# Side-chain preferences of a minibinder against a LysR substrate binding domain

The starting design was a helical minibinder of 94 residues, modeled against a LysR substrate binding domain-containing protein from Pseudomonadota. The target sequence may represent a single domain of that protein.

Starting design: SSAAQKRLEKNLEQMKAFLKEKVRAGELTKRELRRANFLPHLAFALVLDFFAEQFKEDPDFTLDDVIAMLAALADPDTRGAFFRSLLDELDAED

Target: MVAVPLTKEEREVVVATPGYFKVHGTPRHPRELVHHRCIGWRSSPSAAPYRWEFEEDGITFDVAVEPQITTNDLHLMVRTALAGGGITFAFEESFRPYIDRGELITALDDYLPPFPGFFLYFPNRRNMAPKLRALIDHVRANRLTQL

In silico complex, binder last:
Amino acid sequence: MVAVPLTKEEREVVVATPGYFKVHGTPRHPRELVHHRCIGWRSSPSAAPYRWEFEEDGITFDVAVEPQITTNDLHLMVRTALAGGGITFAFEESFRPYIDRGELITALDDYLPPFPGFFLYFPNRRNMAPKLRALIDHVRANRLTQL
Amino acid sequence: SSAAQKRLEKNLEQMKAFLKEKVRAGELTKRELRRANFLPHLAFALVLDFFAEQFKEDPDFTLDDVIAMLAALADPDTRGAFFRSLLDELDAED
Repeated sequence: MVAVPLTKEEREVVVATPGYFKVHGTPRHPRELVHHRCIGWRSSPSAAPYRWEFEEDGITFDVAVEPQITTNDLHLMVRTALAGGGITFAFEESFRPYIDRGELITALDDYLPPFPGFFLYFPNRRNMAPKLRALIDHVRANRLTQL
Repeated sequence: SSAAQKRLEKNLEQMKAFLKEKVRAGELTKRELRRANFLPHLAFALVLDFFAEQFKEDPDFTLDDVIAMLAALADPDTRGAFFRSLLDELDAED
């Protein structure tokens, strides 16, 4: 049995612009998010919004934010947050260049520990179809891109 | 084609059953399924194990099947329907 790491360690972040936090305050606990404008994700108009889940003292809990805006378009989430439209919650990788430049800042980091990536468990790579092997080898090089 | 669509639907149902077994075995969590629904590269990584299993177990399973399934997971509506159905079935077992 071989465990192949497919994705890196990642984390979820709560972000908004410095200007948003200056005007509306920076939440110090996830339950305070109910008092903020929240930008949520959902896969379709009929789907429930993606749950905002946090961890405190080893216990996972979610906050019932009532997002004023939801979308299935991650780029729109990023642009809305950059415009000062509210707080959003997604994966750090999606916001990395904006966080690095100080255009978005994180909050509630202590409640959002990183999580390990996914692994592929494969008993024998030698019997794998060549095209599937090439795809797995690409993933192992951490070159996952949109398909 | 209707045959291609039926084949995709059959394969997605088999994938759902595979992922449910992973959750029952404690090898996968509902939280990880929700994350995979949100971020498609996690969905792609999650299902490679199923493809490897199917190539071993089903001589009729092809690379065209893999491509069709990955295209379905790349689309947020189709991915959302898949993970919603999967999570609903897991919740009903609790």

Binder helix 2 lay across target Trp41, Tyr50, Phe91 and Phe115, and its arginines formed salt bridges with target Glu12 and Glu53. Helix 3 ran from target Glu10 and Phe118 toward a hydrophobic surface that included Leu6, Leu132, Leu135 and Val139. Helix 4 met target Lys131, and helix 5 met target Asn72. All structures were computed rather than measured, so every effect on binding is a prediction. Each trial was built on, and compared with, the running best, initially the starting design.

## Helix 2 and its neighbors

Trial 1 combined L28I and R35K. Binder Leu28, in a loop, had only grazed target Phe118, whereas Arg35 in helix 2 had paired with target Glu12 and rested on Phe91 and Phe115. In the predictions, the pair appeared to compromise binding. The variant could not be placed reliably, leaving its contacts unknown. Lysine keeps the charge but lacks the flat guanidinium group, which may suit these aromatic neighbors, although L28I could also have contributed.

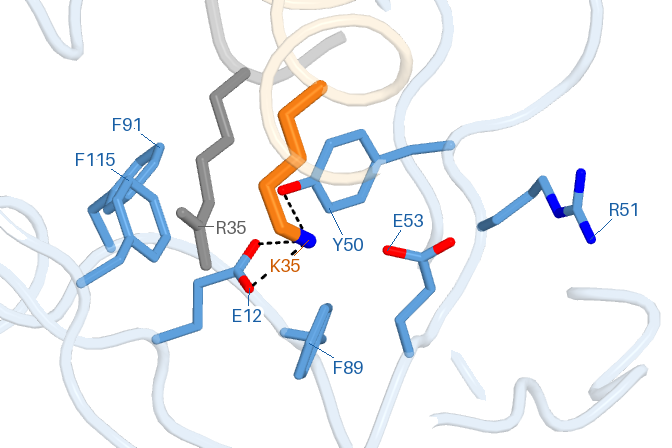
R35K near target Glu12, Phe91 and Phe115, with the old side chain in gray, the new one in orange and target residues in blue. Throughout, dashed lines are the polar contacts of just the one model drawn; the text goes by what most predictions agree on, which may be fewer bonds.

Trial 2 introduced R34K and L48F. Binder Arg34 had formed a salt bridge with target Glu53 while lying against the like-charged Arg51, and Leu48 in helix 3 had contacted target Leu6, Leu135 and Val139. For this binder, the substitutions were predicted to hinder binding. No dependable pose emerged. A shorter reach toward Glu53 and crowding by the rigid phenyl ring were both plausible causes.

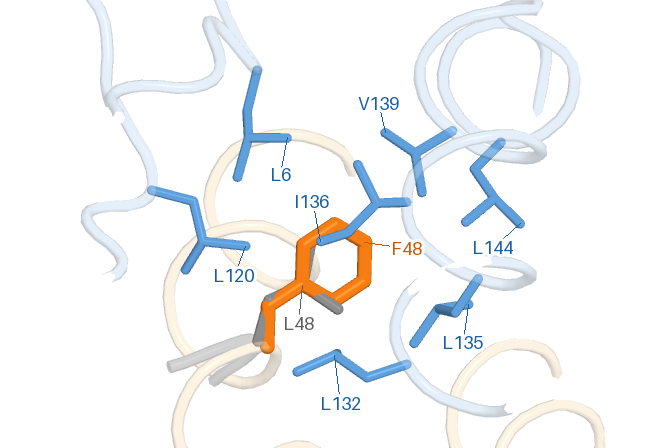
L48F among target Leu6, Leu135, Ile136 and Val139.

Trial 3 made the single substitution N37H, where the binder's asparagine had rested against target Trp41. The computed outcome, relative to the running best, was a loss. The binding geometry became uncertain, so contacts could not explain the result, but an imidazole may be too bulky beside this tryptophan.

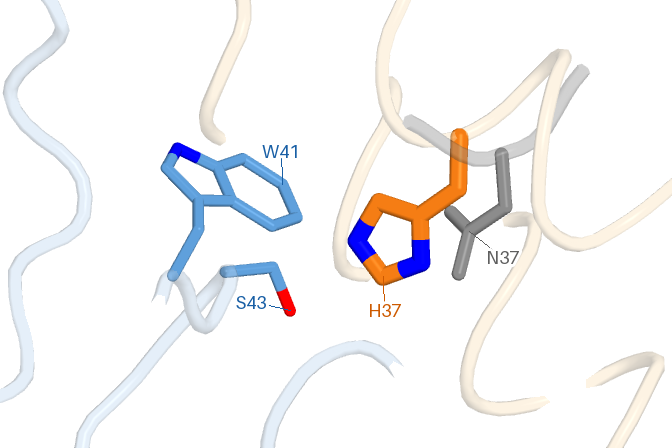
N37H beside target Trp41 and Ser43.

Trial 4 paired R34Y with F44N. Binder Arg34 had engaged target Glu53 and Arg51, and Phe44 in helix 3 had touched target Leu147. In the models, the combination appeared to weaken binding. It yielded no trustworthy pose. Tyrosine cannot form the salt bridge and asparagine offers little hydrophobic surface, but their effects were not separated.

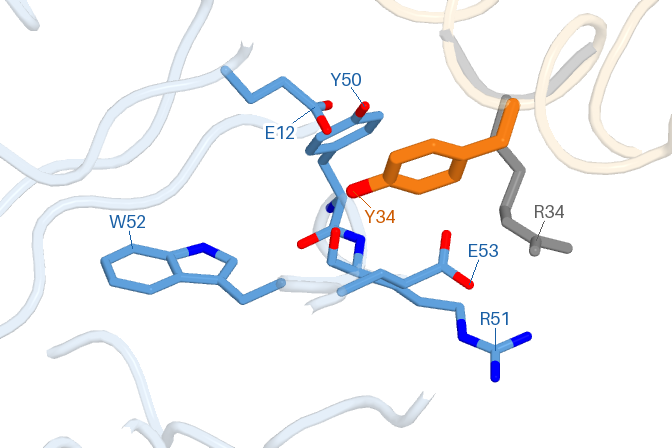
R34Y, with the variant laid onto the earlier design's pose, near target Arg51 and Glu53.

Trial 5 introduced F38P and A45L. Binder Phe38 had nestled among target Trp41, Tyr50, Met77, Ala90 and Phe91, while Ala45 in helix 3 had faced target Leu6 and Phe118. These substitutions were predicted to hinder binding. The variant's placement was unresolved. Proline removes the aromatic ring and can distort a helix, and leucine may have overfilled the space occupied by alanine.

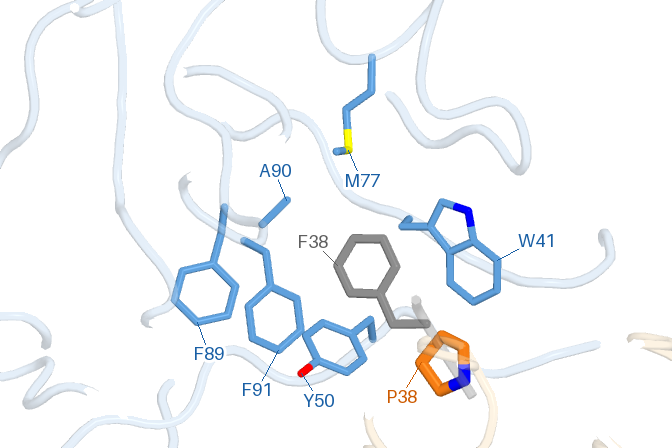
F38P among target Trp41, Tyr50, Met77 and Phe91.

Trial 6 changed the same binder phenylalanine, in its largely aromatic pocket, through F38D alone. The predicted outcome against the running best was a loss. No reliable contacts could be assigned, but a short carboxylate would be expected to fill the pocket poorly and be costly to bury. The starting design remained the running best.

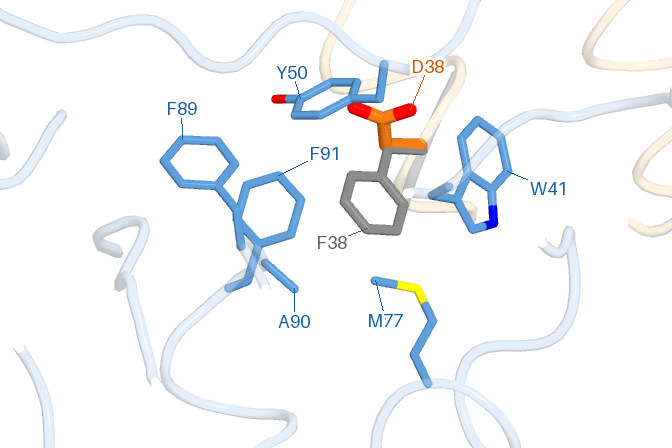
F38D, with the variant laid onto the earlier design's pose, among target Trp41, Tyr50 and Phe91.

## Around target Trp41, Phe91 and Phe118

Trial 7 combined F44A and P76V. Binder Phe44 had contacted target Leu147, and Pro76 in helix 5 had contacted target Asn72. In the predictions, the pair appeared to boost binding greatly, and both substitutions were carried forward. Ala44 now met target Leu144, while Val76 kept Asn72 and added target Trp41 and Ser43. Binder Leu28 settled onto target Phe118, although binder Leu42 left Phe91. Valine may have improved both the packing and the backbone hydrogen bonding of helix 5, but the gain belonged to the pair.

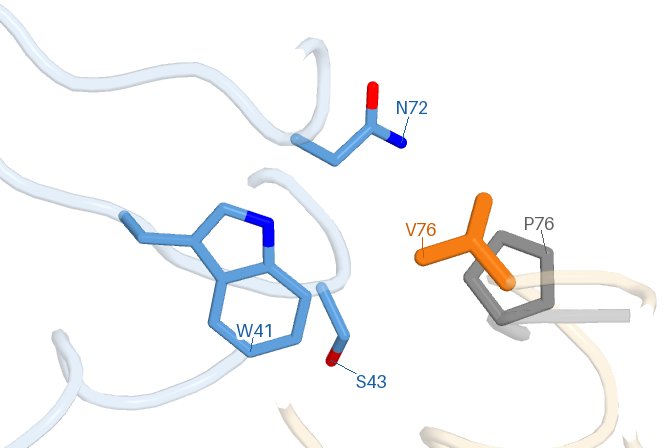
P76V beside target Trp41, Ser43 and Asn72.

Trial 8 introduced F38R and L46F. Binder Phe38 had occupied the pocket lined by target Trp41, Tyr50 and Phe91, and Leu46 in helix 3 had lain against target Phe118. For this binder, the pair was predicted to hinder binding severely. The pose shifted, and neither new residue held a stable contact. Binder Leu28 and Glu32 also left Phe118, and binder Asn37 left Trp41. The pocket probably disfavored charge of either sign, though L46F may have added to the disruption.

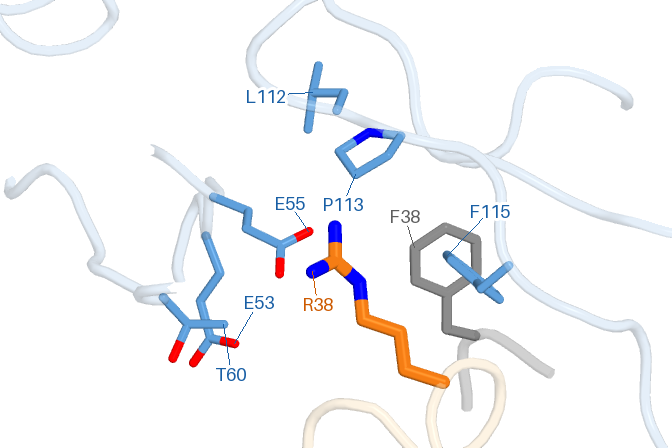
F38R, with the old binder laid onto the new pose, near target Glu53, Glu55, Thr60 and Phe115.

Trial 9 paired L39A with D49I. Binder Leu39, in the loop after helix 2, had rested on target Phe91, and Asp49 in helix 3 had only brushed target Leu120 in the running best. The computed outcome was a gain, and both substitutions were retained. Ala39 still touched Phe91, and Ile49 reached target Leu6 and Phe118. Binder His41 and Leu42 gained contact with Phe91, while binder Arg31 lost a salt bridge to target Glu12 and Phe38 lost target Met77. Isoleucine plausibly suited this nonpolar surface better than a carboxylate, and alanine may have let its neighbors approach Phe91.

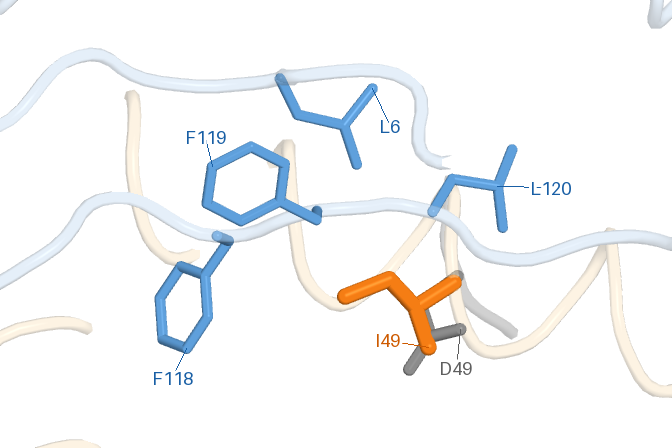
D49I near target Leu6, Phe118 and Leu120.

## The acidic residues Glu10, Glu12 and Glu53 of the target

Trial 10 introduced H41L and G80Q. Binder His41 in helix 3 had hydrogen-bonded to target Glu10 and the Gln146 backbone, and had also contacted Thr7, Phe91, Leu144 and Thr145. Gly80 in helix 5 had skimmed target Ser43. In the models, the pair appeared to compromise binding strongly. Leu41 kept only a glancing contact with Thr7. Gln80 pressed against Ser43, while binder Asn37 and Val76 lost target Trp41 and Asn72, respectively. Leucine could not replace the hydrogen bonds, and glutamine may have displaced helix 5.

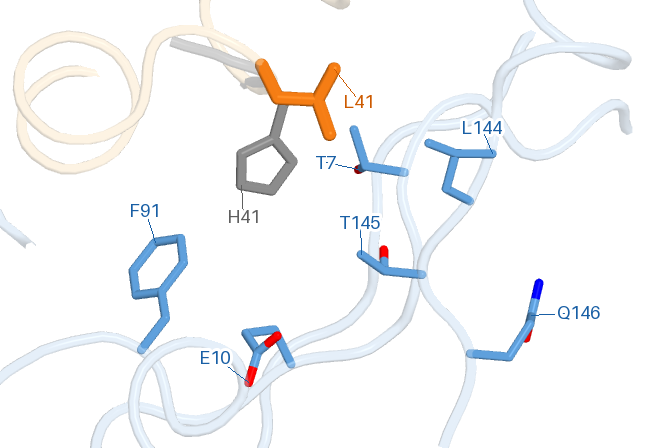
H41L among target Thr7, Glu10, Phe91 and Gln146.

Trial 11 combined E32Q and R35F in helix 2. Binder Glu32 had lain on target Phe118, and Arg35 had paired with target Glu12 and touched Phe115. The substitutions were predicted to hinder binding markedly. Gln32 scarcely reached Phe118, and Phe35 contacted target Glu10, Glu12, Phe91 and Phe115. Binder Arg31 picked up Glu12 and Phe115, giving up target Thr60 and a hydrogen bond to the Glu53 backbone. Broader packing apparently did not compensate for an uncharged ring beside carboxylates, although the share due to E32Q was unknown.

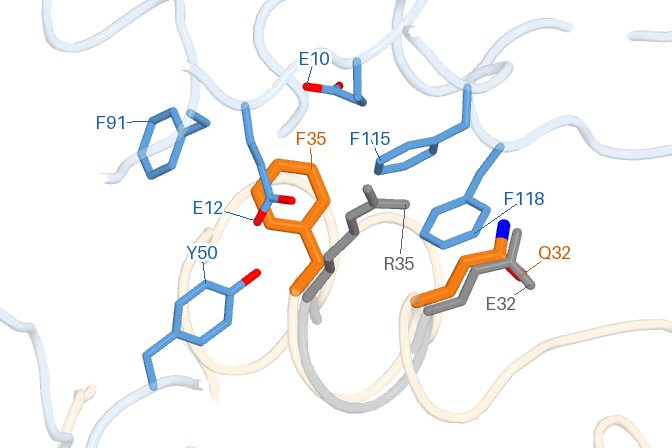
R35F and E32Q near target Glu10, Glu12, Phe115 and Phe118.

Trial 12 tested R31Y. Binder Arg31 in helix 2 had held target Glu53 through a salt bridge and a hydrogen bond to its backbone, and had touched Thr60. The modeled outcome, compared with the running best, was a loss. Tyr31 still lay against both residues but made neither polar interaction, which likely accounted for the result. Farther away, binder Pro59 and Phe61 gained contacts, while Phe55 and Leu63 lost theirs with target Leu132 and Leu135.

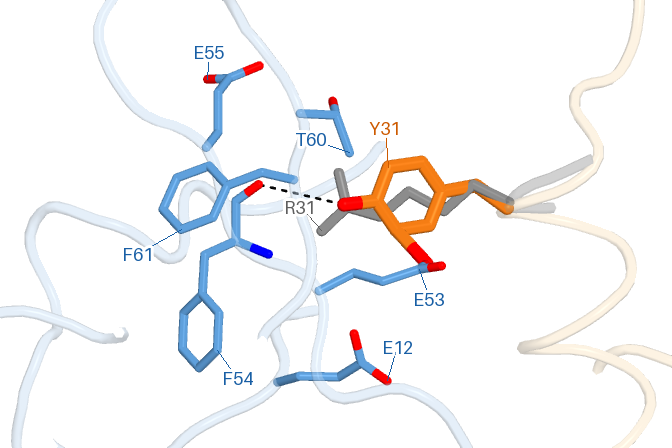
R31Y beside target Glu53, Glu55 and Thr60.

Trial 13 paired R31N with L63A. Binder Arg31 had engaged target Glu53 and Thr60, and Leu63 in helix 4 had rested on target Leu135. In the predictions, the pair appeared to weaken binding. Asn31 hydrogen-bonded to Glu53 without a salt bridge, binder Arg34 also lost its bridge to that residue, and Ala63 hardly reached Leu135. This was consistent with a preference for positive charge at position 31, though reduced packing at position 63 may also have mattered.

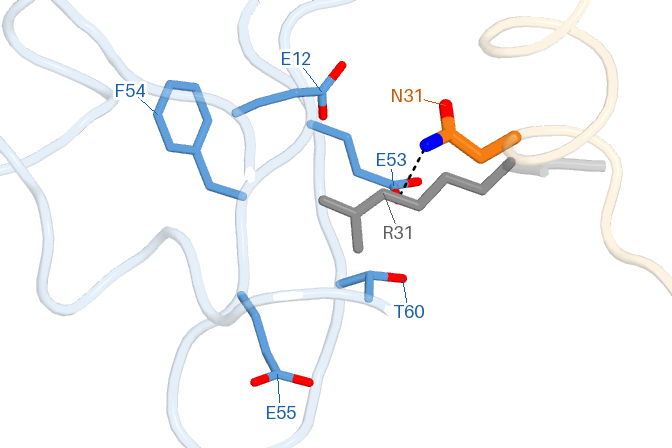
R31N beside target Glu53 and Thr60.

## The target helix bearing Leu132, Leu135 and Val139

Trial 14 introduced F51A and V66G. Binder Phe51 in helix 3 had made no persistent target contact, and Val66 in helix 4 had lain against target Leu135. For this binder, the pair was predicted to help binding, and it entered the running best. Both new residues only grazed Leu135. However, binder Leu48, Phe55 and Leu63 gained target Ile136, Leu135 and Ala134, respectively, while His41 lost target Thr7. Removing bulk may have allowed helices 3 and 4 to sit more closely on the target.

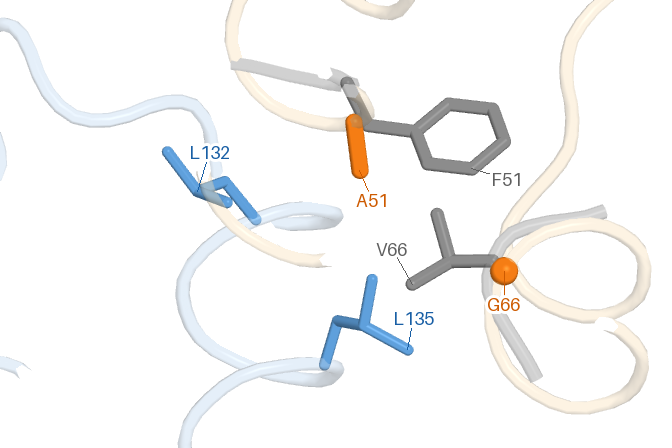
V66G and F51A near target Leu132 and Leu135.

Trial 15 tested F55Y in helix 3, where the binder's phenylalanine had contacted target Lys131, Leu132 and Leu135. The computed outcome was essentially no change, and the substitution was not retained. Tyr55 kept Lys131 and Leu132 but lost Leu135, and the backbone of binder Phe61 gained a hydrogen bond to Lys131. These small changes may have offset each other.

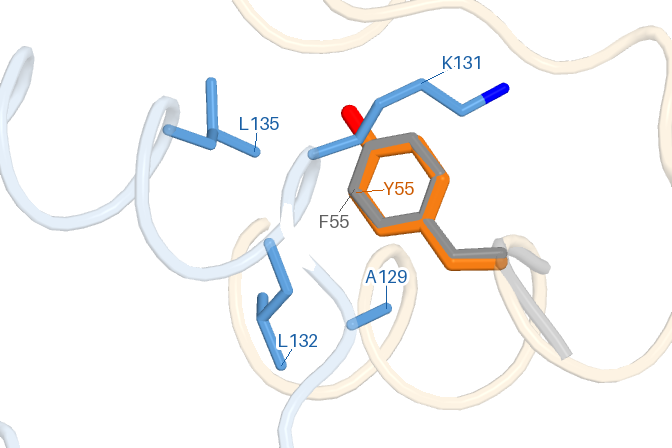
F55Y beside target Lys131, Leu132 and Leu135.

Trial 16 made the substitution L70V in helix 4, where the binder's leucine had touched target Leu135 and Val139. In the models, it appeared to boost binding, and it was carried forward. Val70 kept only Val139, and binder Phe55 also lost Leu135. The contacts did not explain the improvement, although relief of crowding was one possibility.

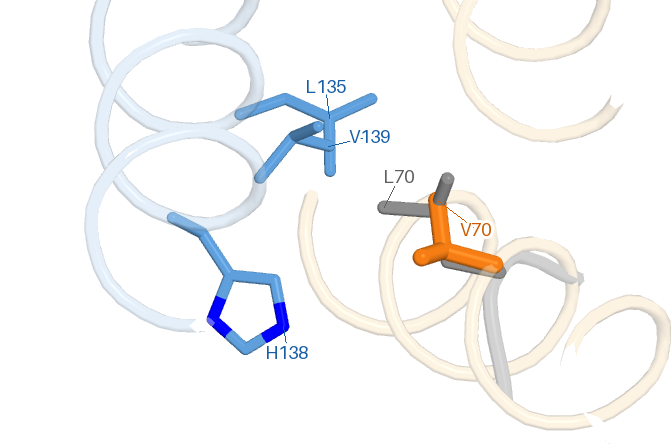
L70V near target Leu135, His138 and Val139.

## The pocket beside target Tyr50

Trial 17 tested F38M. Binder Phe38 had sat among target Trp41, Tyr50, Ala90 and Phe91. The substitution was predicted to be roughly neutral for binding, and the running best was unchanged. Met38 preserved those contacts and added target Leu74. Together with the proline, aspartate and arginine variants, this suggested that the pocket required hydrophobic bulk more than an aromatic ring.

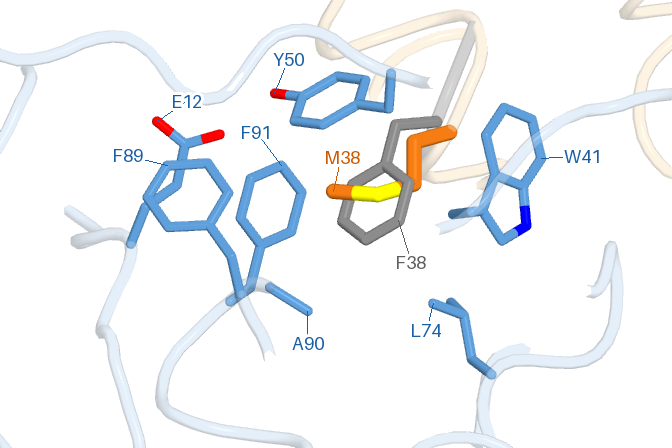
F38M among target Trp41, Tyr50, Leu74 and Phe91.

## The whole interface

The best design overall came from trial 16 and carried L39A, F44A, D49I, F51A, V66G, L70V and P76V. It was predicted to bind far better than the starting design, and its interface was modeled with confidence.

Final design: SSAAQKRLEKNLEQMKAFLKEKVRAGELTKRELRRANFAPHLAAALVLIFAAEQFKEDPDFTLDDGIAMVAALADVDTRGAFFRSLLDELDAED

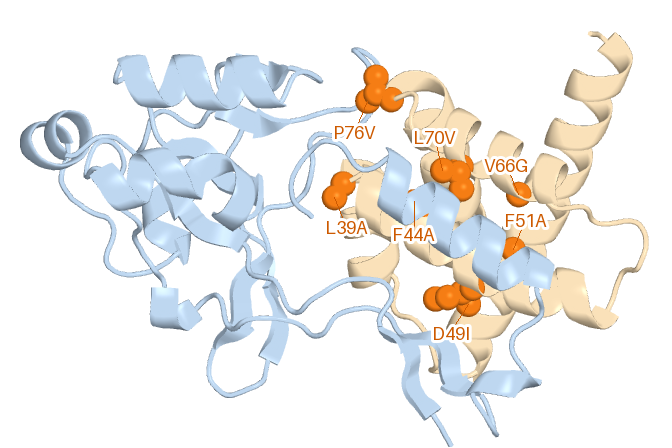
The final complex, with the target in pale blue, the binder in pale orange and side chains that differ from the start as orange spheres.

The predictions favored a large hydrophobic side chain, phenylalanine or methionine, at binder position 38, seated among target Trp41, Tyr50, Ala90 and Phe91. Around it they favored polar partners for the target's glutamates: Arg31 and Arg34 for Glu53, Arg35 for Glu12, and His41 for Glu10. Of these, only Arg31 was tested in isolation. Asparagine was preferred to histidine at binder position 37, beside target Trp41.

Elsewhere, the favored designs placed aliphatic residues at binder positions 48 and 49, against the surface formed by target Leu6, Phe118 and Leu135, and valine at position 76, near target Trp41 and Asn72. They also had smaller residues at positions 39, 44, 51, 66 and 70, although only L70V was assessed alone. Position 55 accepted phenylalanine or tyrosine. The predictions disfavored variants that put charge or proline at position 38, removed the polar partners of the glutamates, or added bulk at positions 45, 46 or 48, the last of these on the evidence of paired substitutions only.